# Replacements in a minibinder against a Thorarchaeota PPC domain

The target is a PPC domain-containing protein from Candidatus Thorarchaeota.

Target sequence: MDPGEDVLESIEAVAKEYGIKSGQISLIGAVSKAKLGYYHRESAEYKHFMVNEDVEVVSCMGDISSHEGNIVVHAHMIVADESGKCYGGHLMIGCEVSVTIELVVIETEINLTRKYDDLTGLNLLNIH

Starting binder sequence: MRVASIRLNLLGESYRIYAIDFGPDYVADPEAMLRLAAESLGSRIAASASDEEAARIRRDVREALRSQPLEVRR

Computed backbone of the complex, before any changes:
């Protein structure tokens, strides 16, 4: 399939094409697989798991910001299977759109940037 | 991918809203998504505003939706 199949990559592509450097995002839809993460603070790394089946995107919310001049998309997503069991986590590359994704971006003039935080090992939001 | 967008200026603050439908089956309606998103943003801002400001917000959202061509692109 063509570019735009991956949820996170598609959001990043939209942000790049329209020059969106600061904003809030939300979406719903359906994916044929999901890759979701969680941050393990002791090892300073993301761990992840896969949901390899058609699932509903029940919720996905996040933001677009910049870090060192680069656009950063940070979002968390919840998916649900046919029995209603939910899985949630940090949105990673690896979520394949199955039917559609309905994405809304509200761009702001507030300059949202990220700055490395020594305590957590994460790039956290910083308003200028 | 289909994209619609609108610019709103509400109480001196500028917003641009994008409604995007992407995936192999283009079944969503970006124009309807956009209208809903614009009205929702206006309502949330109006909820914490004075009565005069809330009326102005609602008018400005309505005018923006009426006057701006809703650009839909692939």
């Amino acid at each position: 399939m063509d570019p735009g199949e991956d949820v996170l990559e598609s959001i990043e592509a939209v942000a790049k094409e329209y020059g969106i450097k600061s904003g809030q995002i939300s979406l719903i839809g359906a994916v044929s697989k999901a890759k979701l993460g969680y941050y393990h603070r002791e090892s300073a790394e993301y761990k992840h798991f896969m949901v390899n089946e058609d699932v509903e995107v029940v919720s996905c919310m996040g933001d677009i910001s910049s870090h060192e001049g680069n656009i950063v998309v940070h979002a968390h997503m919840i998916v649900a299977d046919e029995s209603g069991k939910c899985y949630g986590g940090h949105l990673m590359i690896g979520c394949e759109v199955s039917v559609t994704i309905e994405l809304v971006v509200i761009e702001t003039e507030i300059n949202l940037t990220r700055k490395y935080d020594d305590l957590t090992g994460l790039n956290l939001l910083n308003i200028h | 991918m289909r994209v619609a967008s609108i610019r709103l200026n509400l109480l001196g603050e500028s917003y641009r809203i994008y409604a995007i439908d992407f995936g192999p089956d283009y079944v969503a309606d970006p124009e309807a998504m956009l209208r809903l998103a614009a009205e929702s943003l206006g309502s949330r801002i109006a909820a914490s505003a004075s009565d005069e400001e809330a009326a102005r917000i609602r008018r400005d959202v309505r005018e923006a939706l009426r006057s701006q061509p809703l650009e839909v692109r692939r």

All structures and binding outcomes here come from computation, and none has been measured.

## Step 1: S14R

Does S14R leave binding intact?

Prediction: Yes, it is essentially unchanged. Ser14, on the binder's second strand, rests against target Glu109. Arginine keeps that contact and adds a salt bridge, perhaps too exposed to water to be worth much. The starting design remains the parent sequence, the best so far and the basis for the next replacement.

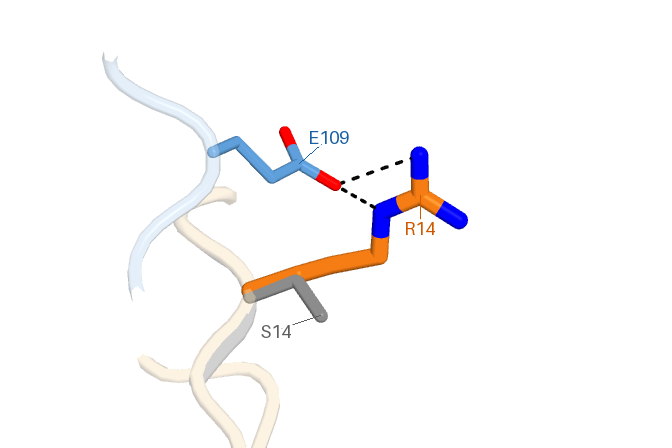
S14R beside target Glu109, with the old side chain gray, the new one orange and target residues blue. Only one of the repeated predictions is pictured each time, with dashes for its possible hydrogen bonds; the description keeps to bonds found in a majority of the models.

## Step 2: G23A and P24Y

Does the variant with G23A and P24Y retain, exceed or fall short of the parent sequence's binding?

Prediction: It falls short. In the loop after the binder's second strand, Gly23 only grazes the target and Pro24 lies against target Ser98. Ala23 now meets target Thr100 and the backbone of target Met1, while Tyr24 contacts target Pro3 instead. Binder Phe22 loses its backbone hydrogen bond to target Thr100. The loop seems to settle less favorably, though neither replacement can be singled out. Both are dropped.

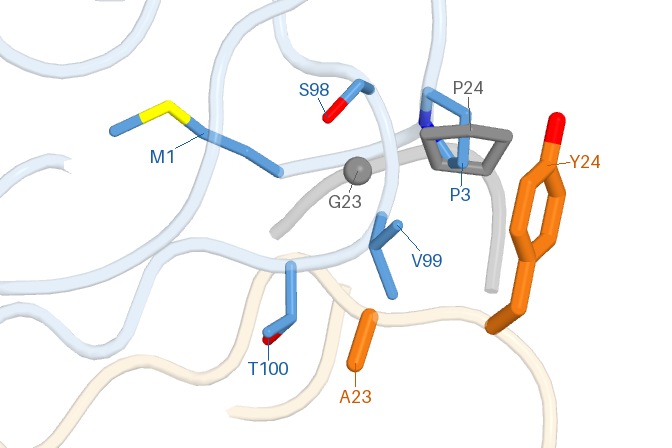
G23A and P24Y near target Met1, Pro3, Ser98 and Thr100, with the old binder laid onto the new pose.

## Step 3: I20D

Following I20D, how does the binder compare with the parent sequence?

Prediction: It binds far worse. Binder Ile20, in the second strand, nestles against target Val14 and Leu103 and pairs its backbone with Leu103. With aspartate, the model cannot place the binder reliably, so there are no new contacts to interpret. Burying a charge among these hydrophobic side chains would probably be costly. Ile20 stays.

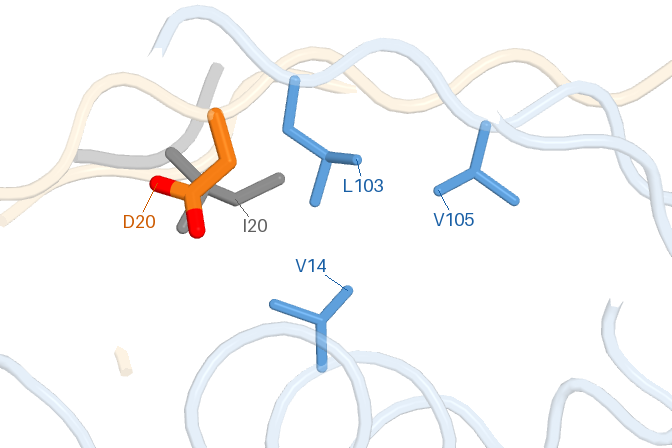
I20D with target Val14, Leu103 and Val105.

## Step 4: G23L

Is binding intact after G23L?

Prediction: No, it is impaired. Where binder Gly23 made little contact, leucine lies against target Val97, Val99 and Thr100, and binder Tyr26 also reaches target Val99. Farther away, binder Tyr18 loses its packing against target Glu107. Since the variant containing Ala23 also fared worse, the loop may need glycine's small size or backbone freedom. Gly23 is kept.

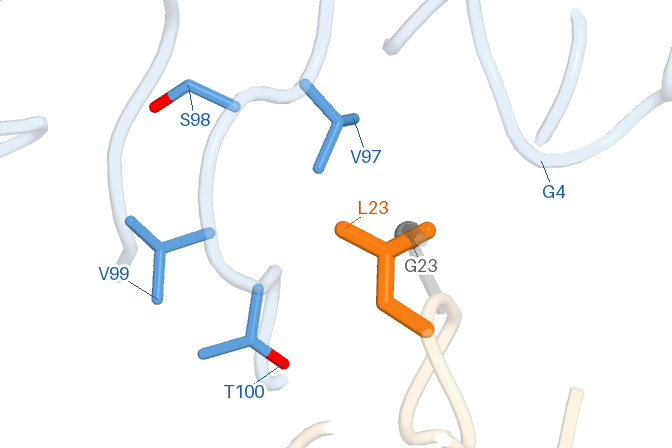
G23L near target Val97, Val99 and Thr100.

## Step 5: D21E

Does D21E match, surpass or fall below the parent sequence in binding?

Prediction: It surpasses it. Binder Asp21, late in the second strand, hydrogen-bonds to target Thr100. Glutamate keeps the bond and also packs against that threonine. Its extra methylene plausibly supplies both reach and a little nonpolar surface, and glutamate generally suits strands better than aspartate. D21E joins the parent sequence.

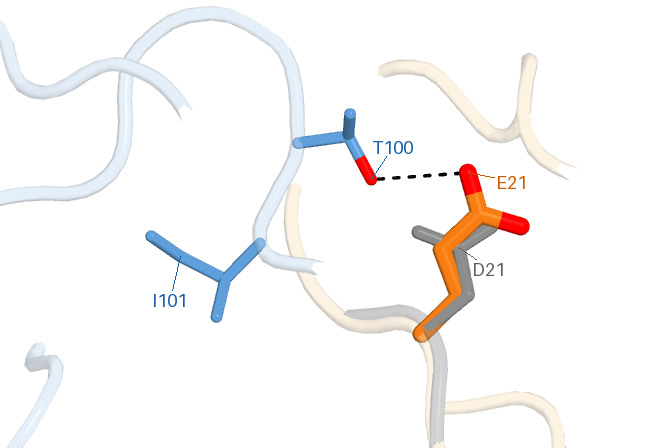
D21E beside target Thr100 and Ile101.

## Step 6: F22D

How does binding compare with the parent sequence after F22D?

Prediction: It is much weaker. Binder Phe22 ends the second strand, its ring set among target Ser10, Val97, Ile101 and Leu103. Aspartate keeps the backbone pairing with Ile101 but gives up that packing and the backbone hydrogen bond to target Thr100. Binder Asp25 also slips off target Val99. The likely cost is a vacated hydrophobic site, compounded by a negative charge near target Glu5. Phe22 stays.

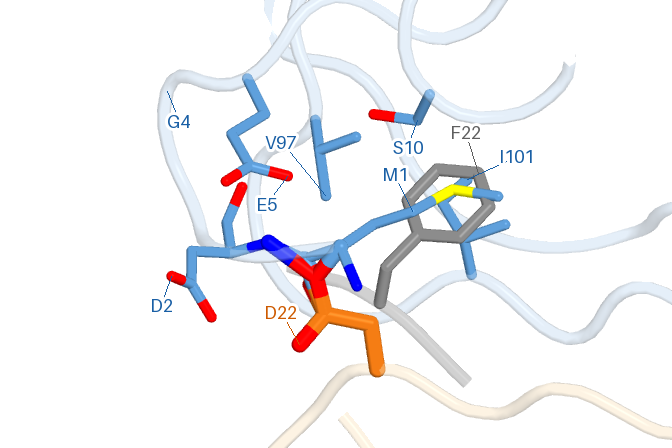
F22D among target Glu5, Ser10, Val97 and Ile101.

## Step 7: Y15Q and F22S

Do Y15Q and F22S together leave binding intact?

Prediction: No, they impair it severely. At binder position 15, in the second strand, tyrosine and glutamine alike only brush target Ile106 and Glu107. Ser22 reaches target Met1 and hydrogen-bonds to the backbones of Met1 and Ile101, but the ring's packing is gone. The binder's Glu21, Pro24 and Asp25 also lose contacts along target Ser98 to Thr100, and Glu21 nears the like-charged target Glu102. Losing the ring would fit step 6, although this pair does not isolate it. Neither replacement is kept.

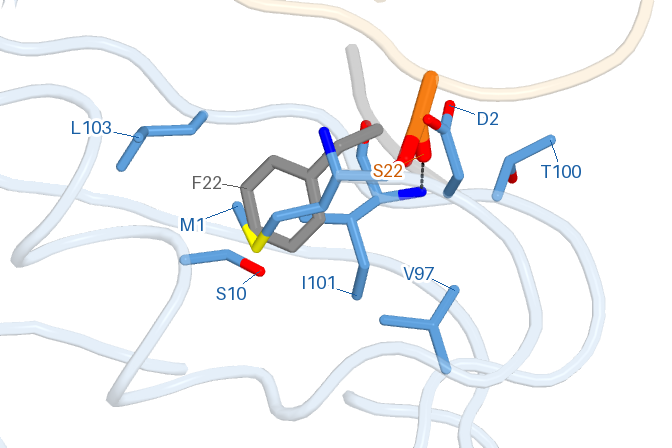
F22S with target Met1, Ser10, Val97, Ile101 and Leu103.

## Step 8: Y18F

Does the Y18F variant retain, exceed or fall short of the parent sequence's binding?

Prediction: It exceeds it. Binder Tyr18, midway along the second strand, lies against target Tyr18, Ile20, Val105 and Glu107. Phenylalanine keeps all but the Glu107 contact and still pairs its backbone with Val105. Binder Arg16 now packs against Glu107 and hydrogen-bonds to the backbone of target Tyr18, while binder Glu13 comes near the like-charged target Glu109. Removing the hydroxyl may suit this largely nonpolar patch and let Arg16 settle in. Y18F is carried forward.

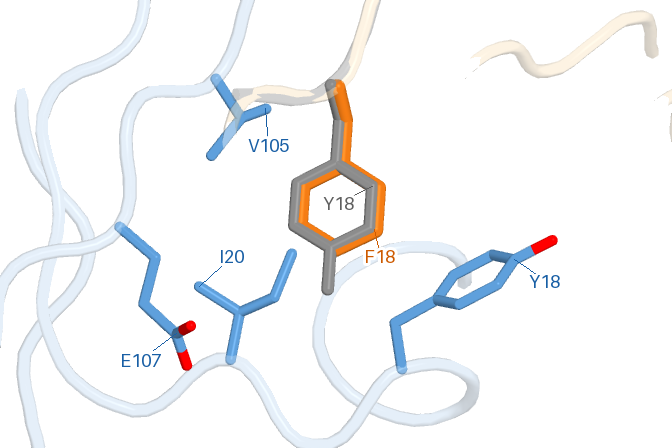
Y18F against target Tyr18, Ile20, Val105 and Glu107.

## Step 9: S14R and D25Y

Following S14R and D25Y, how does the binder compare with the parent sequence?

Prediction: It binds better. Binder Arg14 keeps serine's contacts with target Glu109 and adds a salt bridge. In the binder's loop, Tyr25 does what aspartate did, packing on target Val99 and making backbone hydrogen bonds to Val99 and Thr100. A ring may suit the valine better, and both replacements make the binder less negative against an acidic target. S14R alone made little difference earlier, but that was in another background and D25Y is untested alone, so the credit remains shared. Both enter the parent sequence.

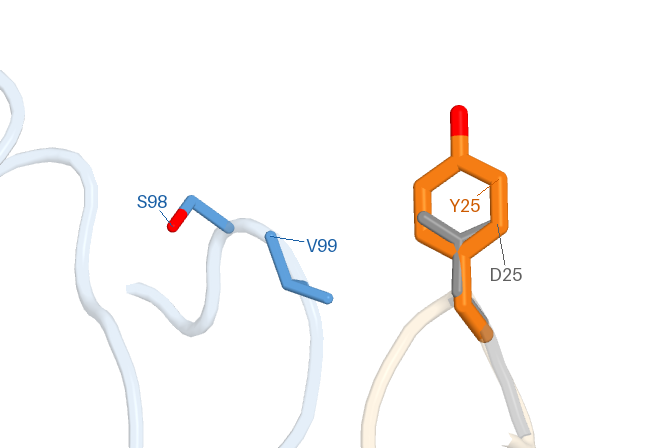
D25Y beside target Ser98 and Val99.

## Step 10: L41F

Does binding survive L41F?

Prediction: Yes, it is about the same. Leu41, on the binder's first helix, hardly reaches target Ile106, whereas the larger phenylalanine packs against it. The hydrophobic match is reasonable, but this contact appears to add little. The parent sequence keeps Leu41.

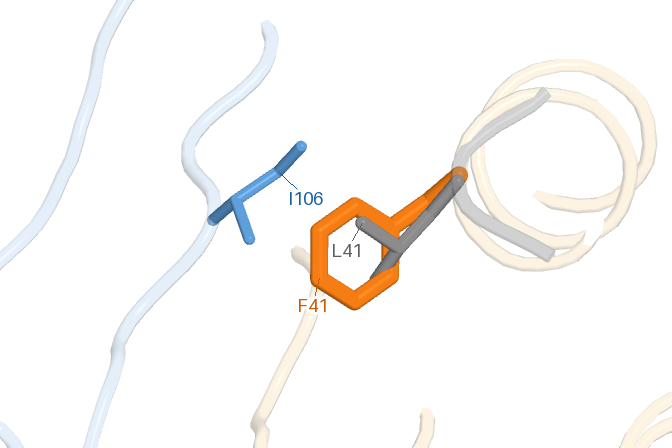
L41F near target Ile106.

## Step 11: E13R

Does E13R maintain, raise or lower binding relative to the parent sequence?

Prediction: It maintains it. Glu13, on the binder's second strand, sits near target Glu109, which has the same charge. Arginine removes that repulsion but makes only glancing contact and no salt bridge. Water may already screen the charges at this edge of the interface. E13R is not adopted.

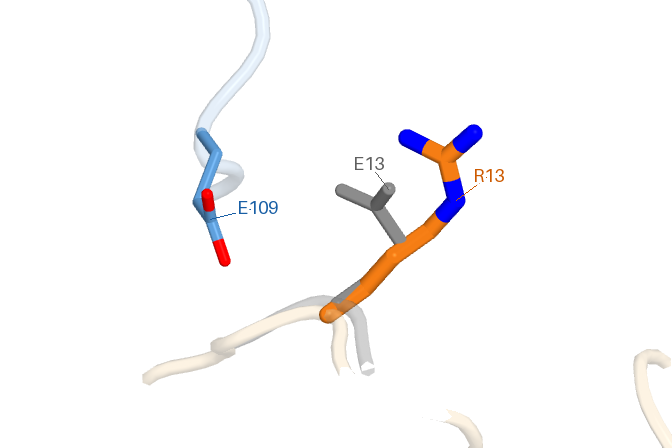
E13R near target Glu109.

## Step 12: A19Q

With A19Q, how does the binder measure up to the parent sequence?

Prediction: It binds far worse. Binder Ala19, in the second strand, only skims target Leu103, and glutamine makes faint contact with target Glu102, Leu103 and Val104. Around it, packing is lost between binder Glu21 and target Thr100, binder Pro24 and target Val97, and binder Met33 and target Glu102. Glu21 also approaches the negative Glu102. The longer polar side chain may crowd a tight space and displace its neighbors. Ala19 stays.

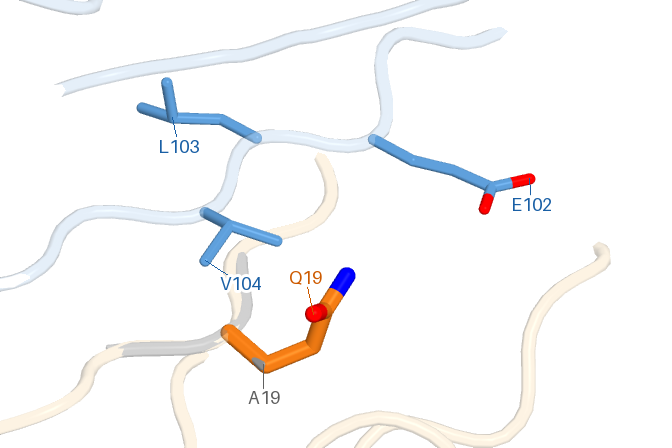
A19Q beside target Glu102, Leu103 and Val104.

## Step 13: Y26P

Does Y26P leave binding intact?

Prediction: Yes, it is essentially unaffected. Tyr26, in the binder's loop, has no persistent target contact, and proline only grazes target Thr100. Binder Tyr25 loses its backbone hydrogen bond to Thr100, and binder Val27 no longer packs there. The loop appears to absorb this adjustment, but with no gain the parent sequence keeps Tyr26.

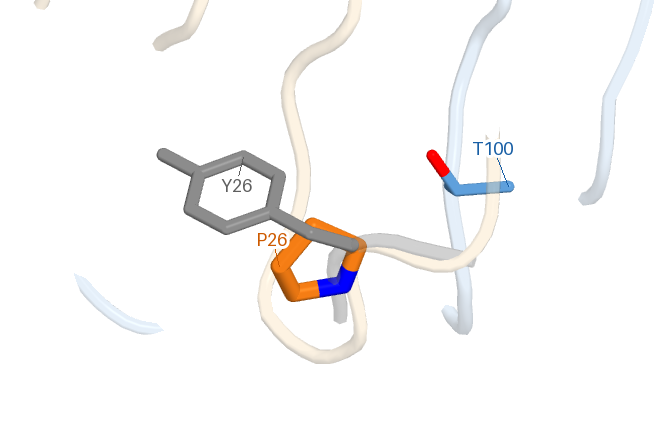
Y26P near target Thr100.

## Step 14: R74N

Does the R74N variant equal, exceed or trail the parent sequence in binding?

Prediction: It roughly equals it. Position 74 is the binder's C-terminus, where neither arginine nor asparagine holds a lasting contact with the target. That probably explains why losing the charge matters so little. Arg74 remains.

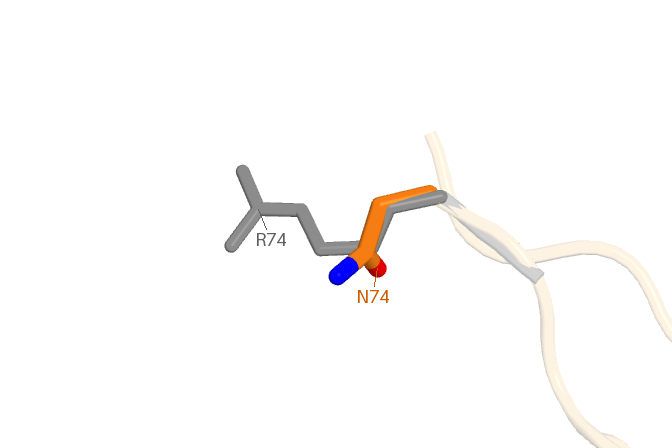
R74N, with no target residue close enough to be drawn.

## Step 15: Y25F

Following Y25F, how does the binder compare with the parent sequence?

Prediction: It binds comparably. Like binder Tyr25, phenylalanine rests on target Val99 and makes backbone hydrogen bonds to target Val99 and Thr100. None of these needs the hydroxyl, which seems dispensable here. Tyr25 is retained.

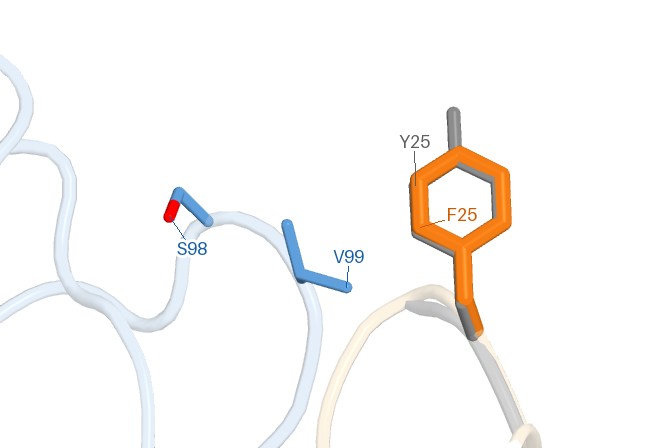
Y25F beside target Ser98 and Val99.

## Step 16: F22H

Is binding preserved after F22H?

Prediction: No, it is greatly impaired. In the parent sequence, binder Phe22 packs against target Val7, Ser10, Val97, Ile101 and Leu103. Histidine keeps the backbone hydrogen bonds but packs only against target Glu5 and Ile101. The binder's Glu21, Gly23 and Pro24 also lose contacts with target Thr100, Glu5 and Val97, respectively. A smaller, polar ring apparently cannot fill this site, which fits the aspartate and serine variants in pointing to a need for hydrophobic bulk. Phe22 stays.

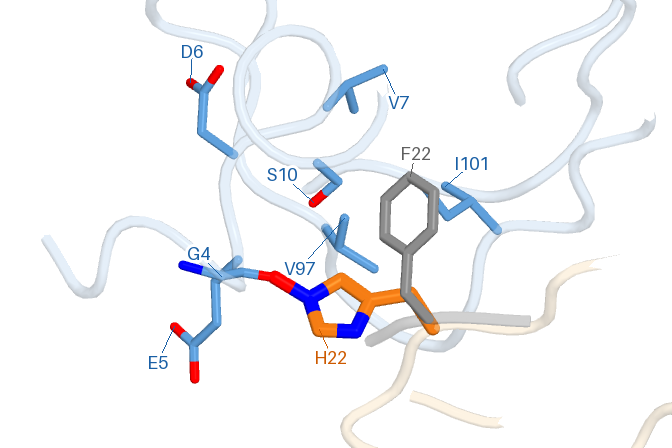
F22H among target Glu5, Val7, Ser10, Val97 and Ile101.

## Step 17: Y15W and E21D

Does the variant with Y15W and E21D retain, exceed or fall short of the parent sequence's binding?

Prediction: It falls far short. Binder Tyr15 now rests on target Thr108, whereas tryptophan lies against target Ile106. Binder Asp21 keeps the hydrogen bond to target Thr100 but loses glutamate's packing. Binder Tyr25 also loses its backbone bond to Thr100, while binder Met1 gains contact with target Ser10. Reversing step 5 plausibly contributes, but the bulky tryptophan may too, and their effects are not separated. Both are discarded.

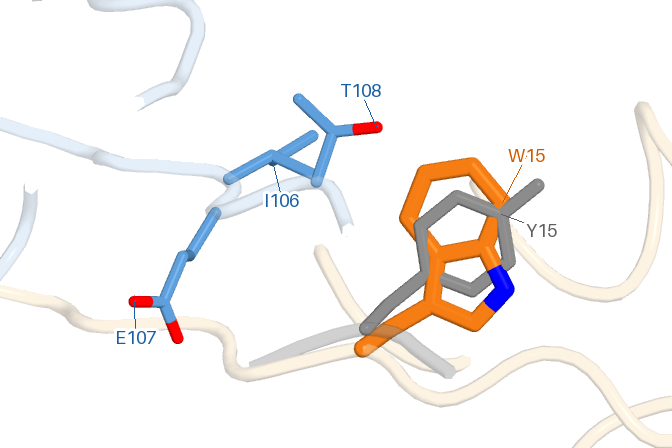
Y15W near target Ile106, Glu107 and Thr108.

## The best design

The best design carries S14R, Y18F, D21E and D25Y. It is predicted to bind far better than the starting design, with a confidently modelled interface.

Final binder sequence: MRVASIRLNLLGERYRIFAIEFGPYYVADPEAMLRLAAESLGSRIAASASDEEAARIRRDVREALRSQPLEVRR

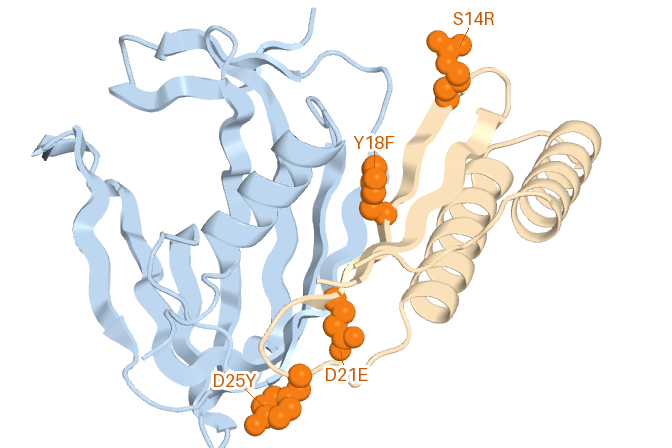
The final complex, with the target pale blue, the binder pale orange and side chains that differ from the start as orange spheres.

## What this target wants from a binder

The predictions favor a binder strand and following loop that pair, backbone to backbone, with the target from Val99 to Glu107. Hydrophobic side chains at binder positions 18, 20 and 22 carry the interface, lying between that target strand and the neighboring helix. Phenylalanine is preferred at 18 and 22, and isoleucine serves at 20. Between them, the models favor a small alanine at 19 and a glutamate at 21, long enough to both bond with and pack against target Thr100.

In the binder's loop, they favor keeping Gly23 and Pro24, and accept tyrosine or phenylalanine at 25. Binder Arg14 and Arg16 complement target Glu109 and Glu107, though Arg14 brought a predicted gain only together with Tyr25. The replacements tried at binder positions 13, 26, 41 and 74 make little computed difference.

The predictions argue against a charge at binder position 20, small or polar side chains at 22, and extra bulk at 19 or 23. Added contacts alone do not reliably improve modelled binding, especially when neighboring residues lose theirs.